# Side-chain replacements in a minibinder against a LuxR-family regulator

## The starting design and its binding site

The starting design is a helical minibinder of 65 residues. Its target is a LuxR-family transcriptional regulator from Kutzneria sp., annotated as a maltose regulon positive regulatory protein, and the sequence used may represent a single domain.

Target sequence: MLDVGAARTAPCHDPAKPSVPRTPLEELSEREDEIARLVARGLTNRQVATHLGISPHTVNFHLRRIFRKLSITTRVRLGHLIAQVDSEHGTPVSR

Starting binder sequence: SNYSPYEIYRMLVRGLERDEERAVIRIFREHPRQVRSALRYLRRRGLGDAEEIEILMEMFEDVMA

Modelled complex:
Amino acid sequence: MLDVGAARTAPCHDPAKPSVPRTPLEELSEREDEIARLVARGLTNRQVATHLGISPHTVNFHLRRIFRKLSITTRVRLGHLIAQVDSEHGTPVSR
Amino acid sequence: SNYSPYEIYRMLVRGLERDEERAVIRIFREHPRQVRSALRYLRRRGLGDAEEIEILMEMFEDVMA
């Protein structure tokens, strides 16, 4: 907590500090971020494809690259990662 | 004109990376024998990313069916 003064050093408790030096999501393209967030909401590849007007094969291609860039292997972990990042920033990403 | 198998693979991957699915489908339709041959060759030789090649092969078969 920097905005408090005082004295102290002091205060015995720091408020939670933002600690977001860099997010894994910064490496995603705009399209990859869009796909990742739809998948994190529980959409299947086919539902994502329909939403974006592309084939499920193209969705799968992007998901493979998303997983590689984020060093994850499952859709469940993708959902957890996105929720964690949004929580740390306090601002959910809109569509 | 003829492209090497790896050149074809790079064009397809680059098209998907850029979200240019229409360009990828155009390559499938304009060079179907070269695409099929290139992807089968790369798969057989273990060249390129194996999952990307399988995705491209599935997409090619769906487009060309």

All structures and binding effects described here are computed and would need confirmation by experiment.

The binder sits on a mostly helical, arginine-rich surface. From its helix 1, L16 and E17 pack on target F61, and E17 forms a salt bridge with target R65. Binder D19, in the following loop, pairs with target R31. Binder E21, in helix 2, rests on target I54 and hydrogen bonds to target S55 and T58.

Further along the binder, loop residue D49 and helix 4 residues E51 and E52 form salt bridges with the target's R64, R65 and R68. Helix 4 continues past target H57, which touches the binder's I55, M59 and D62. Each step below replaces binder residues in the best design so far and is compared with that design.

## Helix 4 beside target H57

In step 1, the M59->S change decreases the binder's predicted affinity for the target. Methionine at this helix 4 position packs on target H57, whereas the serine variant cannot be placed on the target with confidence. Serine is probably too short to cover the histidine ring as well. The starting design is retained.

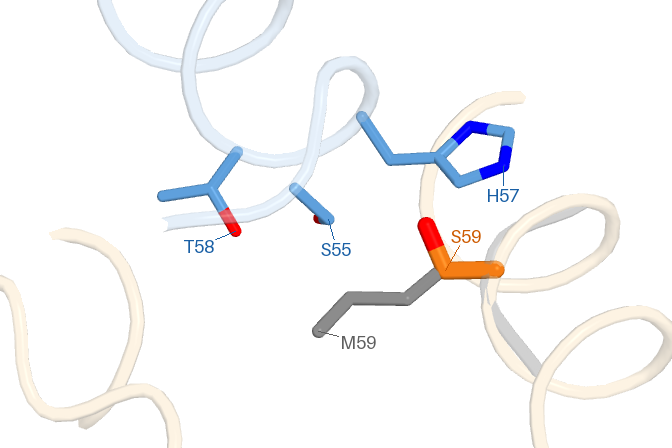
M59->S laid onto the earlier pose near target S55, H57 and T58, with the old side chain in gray, the new one in orange and target residues in blue. Here and below, any dashes link polar atoms that lie close in one sampled model; only those that persist from model to model count as bonds in the text.

With I55->Y in place in step 2, the target is predicted to be engaged less well than by the starting design. Binder I55, one helical turn before M59, packs on target H57 and N60. The tyrosine variant has no reliable pose, and its ring may be too bulky for this space. Isoleucine stays.

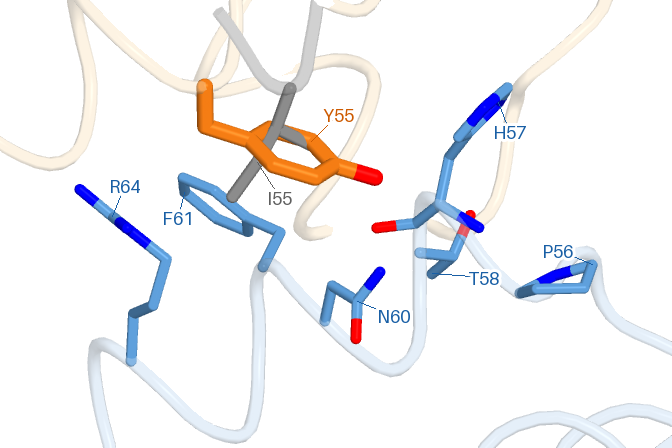
I55->Y beside target H57, N60, F61 and R64.

After M59->D in step 3, the modelled binder holds the target more loosely. Its placement is uncertain, so no new contacts can be assigned. A short, charged side chain is plausibly a poor substitute for the nonpolar surface that methionine lays against target H57. The replacement is dropped.

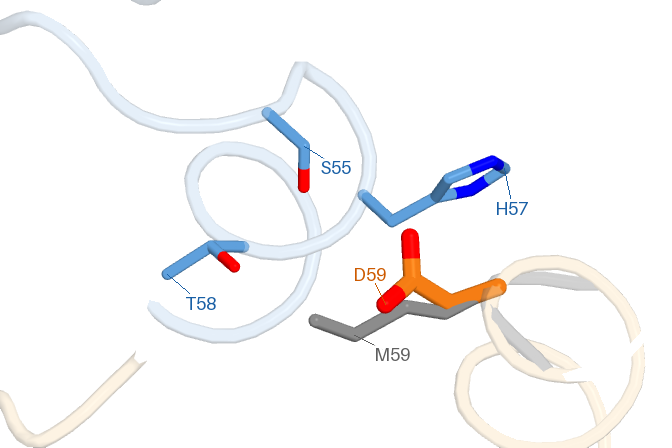
M59->D laid onto the earlier pose near target S55, H57 and T58.

In step 4, M59->Y is expected to improve binding greatly. Tyrosine keeps the packing on target H57 and extends it to target S55, which suggests that a broad, rigid ring covers this patch better than methionine. Elsewhere, the backbone of binder L16 gains a hydrogen bond to target H62, while binder E21 loses a hydrogen bond to target S55 and binder I55 loses its packing on target H57. This variant becomes the best design so far.

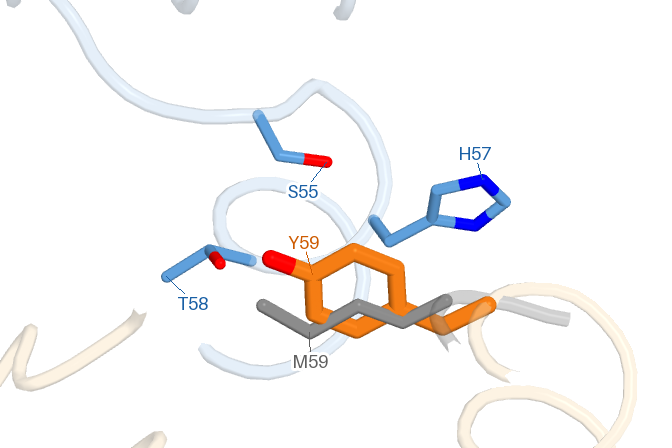
M59->Y beside target S55, H57 and T58.

## The acidic patch facing the target's arginines

In step 5, the E52->R change sharply decreases predicted affinity. Binder E52 packs on target F61 and forms a salt bridge with target R65, and with arginine there the complex has no dependable model. The likely cause is that a positive charge now faces a positive surface, turning attraction into repulsion. Glutamate is kept.

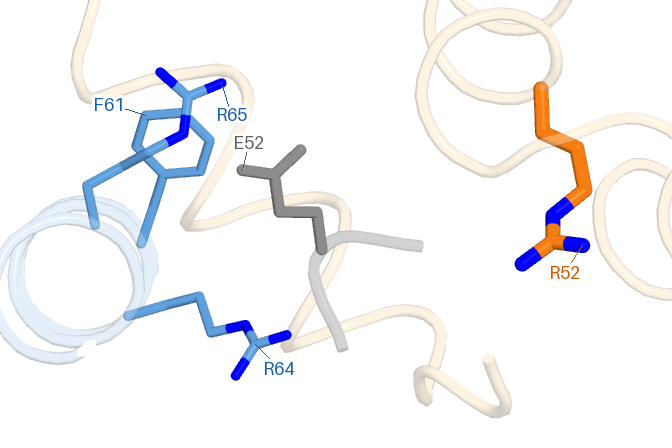
E52->R laid onto the earlier pose near target F61, R64 and R65.

With D49->E/E51->D in place in step 6, the modelled binder engages the target better. Previously, binder D49 paired with target R64 and R68, and binder E51 packed on and paired with R64. Now E49 packs on target R68 and forms a salt bridge with it, while D51 still packs on target R64 but pairs with R68. Net charge is unchanged, so the gain may come from better placement of the carboxylates. Neither replacement can be credited alone, and both are carried forward.

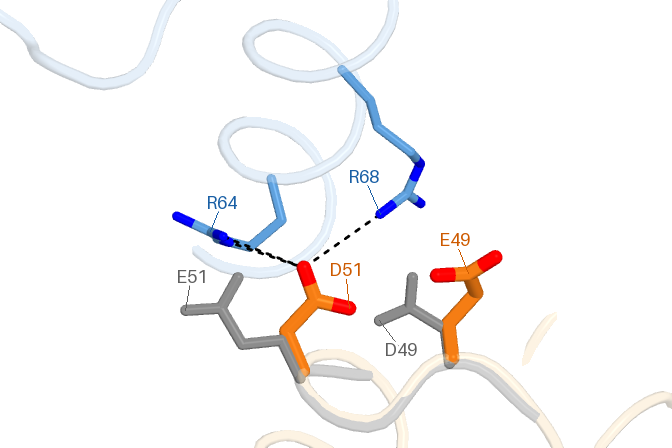
D49->E/E51->D beside target R64 and R68, with the old binder laid onto the new pose.

## Packing around target H57 and F61

After I55->V in step 7, the binder is predicted to grip the target more loosely. In the best design so far, binder I55 packs on target H57, N60 and F61. Valine keeps F61 and touches target R64 but loses H57 and N60, and binder Y59 no longer packs on target S55. Being one carbon smaller, valine apparently leaves the site underfilled, and it is not adopted.

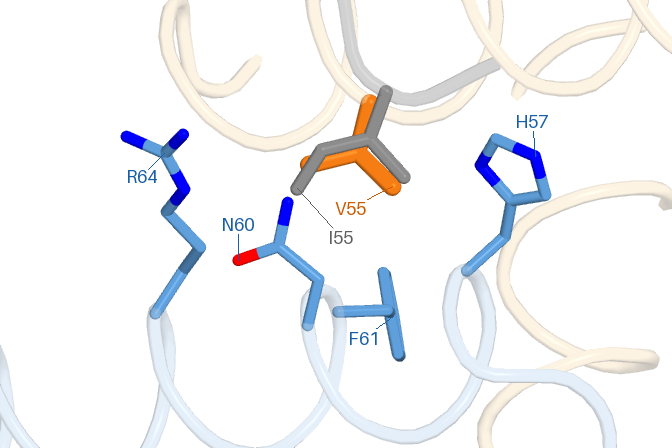
I55->V beside target H57, N60, F61 and R64.

In step 8, Y59->S is expected to weaken binding substantially. Serine touches target H57 in this background but lacks tyrosine's contact with target S55. Binder D62 gains packing on target H57, while binder D19 loses a hydrogen bond to target H62. Merely touching H57 seems insufficient, and tyrosine is retained.

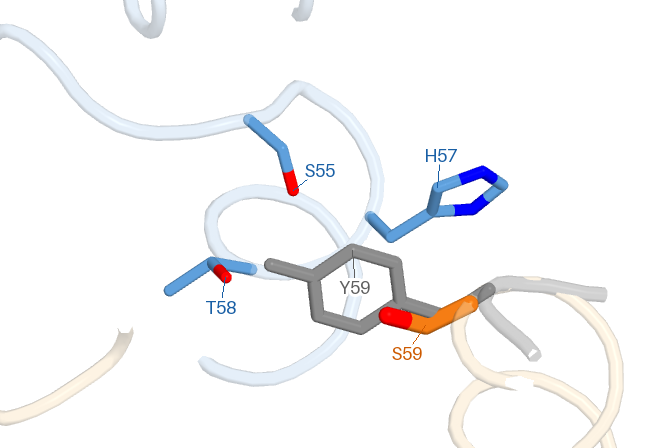
Y59->S beside target S55, H57 and T58.

In step 9, the V13->W change causes a large decrease in predicted affinity. Binder V13, in helix 1, packs on target F61, and the tryptophan variant finds no convincing pose. Several binder side chains already surround that phenylalanine, so there may be no room for an indole ring. Valine stays.

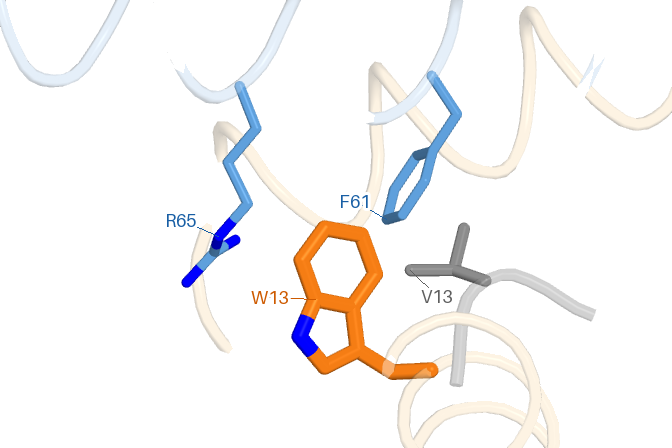
V13->W beside target F61 and R65.

With Y59->M in place in step 10, the target is predicted to be engaged far less well. The restored methionine packs on target H57 but not S55, and the hydrogen bond from the backbone of binder L16 to target H62 disappears. This reverses the gains of step 4 and supports the inference that the ring helps seat the whole binder. Y59 is kept.

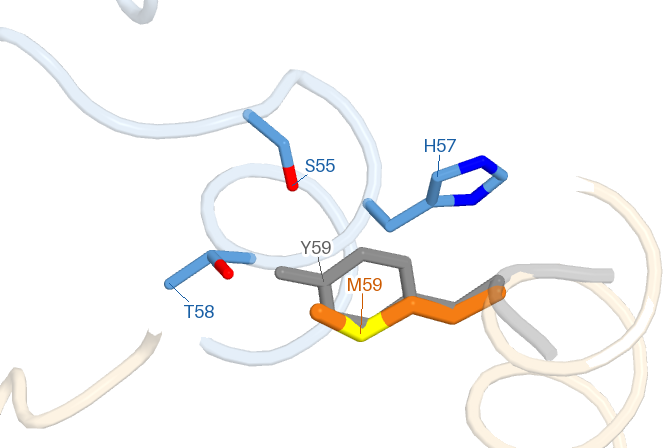
Y59->M beside target S55, H57 and T58.

After I55->L in step 11, the modelled binder holds the target much more loosely. Leucine packs on target N60 and R64, giving up isoleucine's contacts with target H57 and F61. The two side chains are isomers, so the position of the branch appears to matter as well as size. Isoleucine, having outperformed tyrosine, valine and leucine, remains.

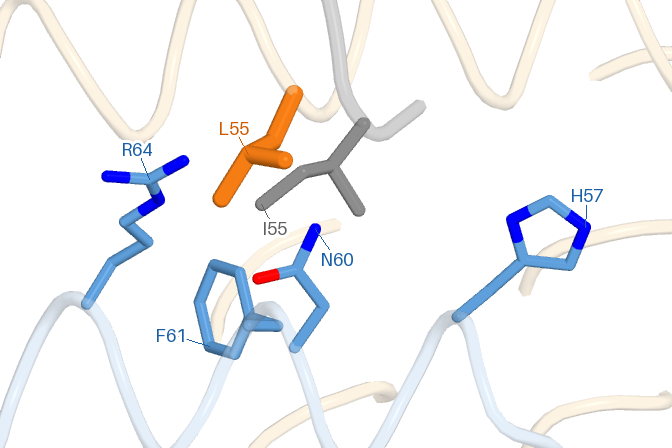
I55->L beside target H57, N60, F61 and R64.

## Helix 2 and the edge of the interface

In step 12, E21->R/E58->D is expected to weaken binding severely. Binder E21 packs on target I54 and S55 and hydrogen bonds to the S55 backbone and to target T58, whereas binder E58, in helix 4, only grazes target H57. The variant's position on the target is unresolved. Arginine cannot accept hydrogen bonds as a carboxylate does, making it the likelier cause, but the two effects are not separated. Both replacements are discarded.

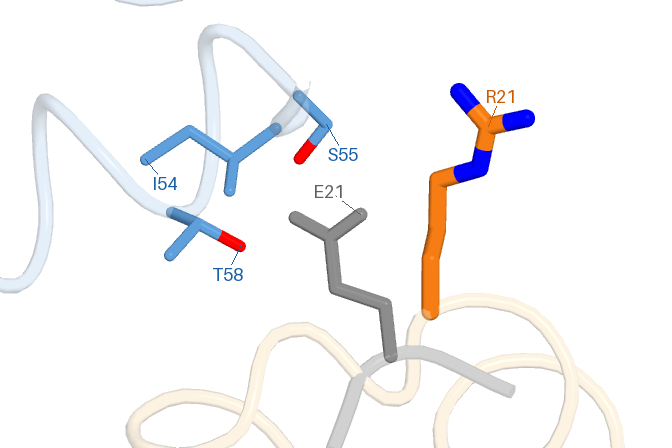
E21->R beside target I54, S55 and T58.

In step 13, the E21->D change increases predicted affinity. Aspartate gives up the packing on target I54 but still packs on target S55 and hydrogen bonds to its backbone and to target T58. No contact is gained, so the contacts alone do not explain the improvement. A shorter, less flexible side chain may make the same bonds at lower cost. D21 joins the best design so far.

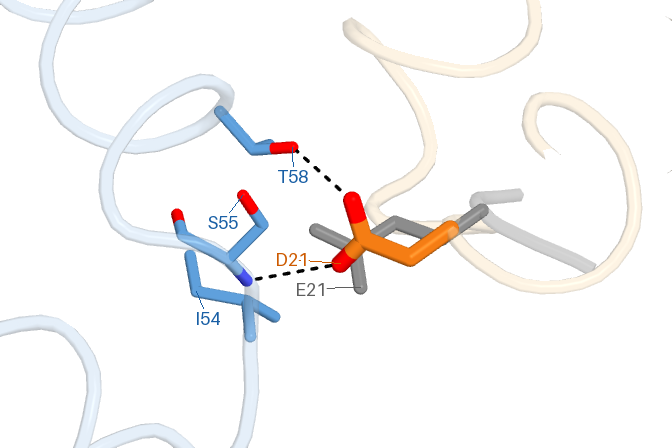
E21->D beside target I54, S55 and T58.

With H31->N/E58->S in place in step 14, the target is predicted to be engaged about as well as before. Position 31 lies in a binder loop and makes no persistent target contact as either histidine or asparagine. At binder position 58, serine only brushes target H57, as glutamate did. The neutral result suits such peripheral positions, and neither replacement is carried forward.

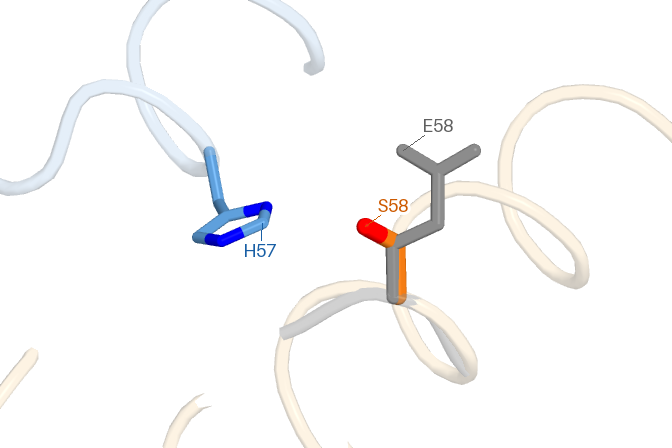
E58->S beside target H57, with the old binder laid onto the new pose.

## Binder positions 51 and 52

After E52->D in step 15, the modelled binder holds the target about as tightly as the best design so far. Aspartate preserves the packing on target F61 and the salt bridge with target R65. It lacks the salt bridge that E52 now makes with target R68, and binder E17 loses its packing on target R65. Together with step 5, this suggests that charge matters more here than length. E52 stays.

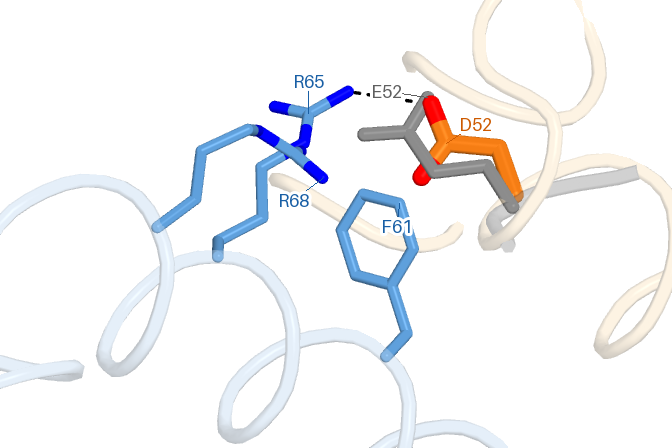
E52->D beside target F61, R65 and R68.

In step 16, D51->Y is expected to leave binding essentially as it is. Aspartate packs on target R64 and pairs with target R68, whereas tyrosine packs on target R64, R65 and R68. Both binder positions 51 and 52 lose their salt bridges to R68. Wider packing of the ring against the arginines may offset the lost charge pairing. D51 is retained.

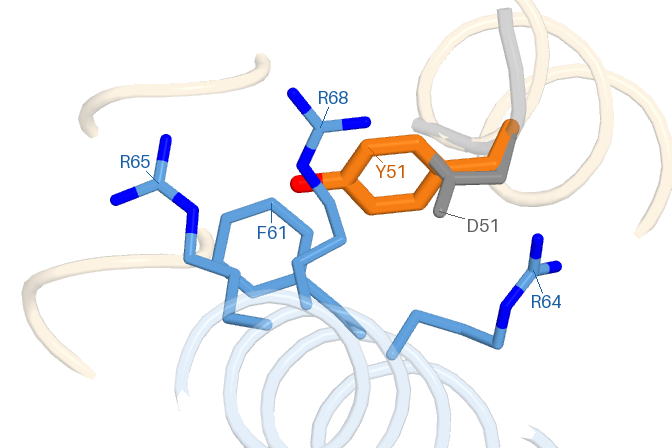
D51->Y beside target F61, R64, R65 and R68.

## The final interface

The best design overall is that of step 13, carrying E21->D/D49->E/E51->D/M59->Y. It is predicted to bind far better than the starting design, and its interface is modelled with confidence.

Final binder sequence: SNYSPYEIYRMLVRGLERDEDRAVIRIFREHPRQVRSALRYLRRRGLGEADEIEILMEYFEDVMA

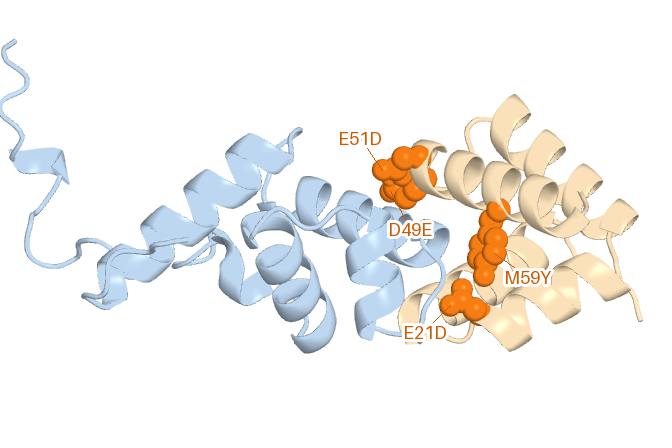
The final complex, with the target in pale blue, the binder in pale orange and the side chains that differ from the start as orange spheres.

The predictions favor a closely fitted core bordered by acidic residues. Binder position 59 does best with tyrosine, spanning target S55 and H57, and position 55 with isoleucine, touching target H57, N60 and F61. Binder V13, L16, E17 and E52 also pack around target F61, and binder D19 and D62, never varied, make polar contacts with target R31 and H57, respectively.

At binder position 21, the models prefer a short carboxylate that bonds to target S55 and T58. Facing target R64, R65 and R68, they favor an acid of either length at position 52 and the combination of E49 and D51, although tyrosine serves about equally well at 51. They disfavor serine, aspartate or methionine at 59, a change of size or branching at 55, tryptophan at 13, and arginine at 52 and probably at 21.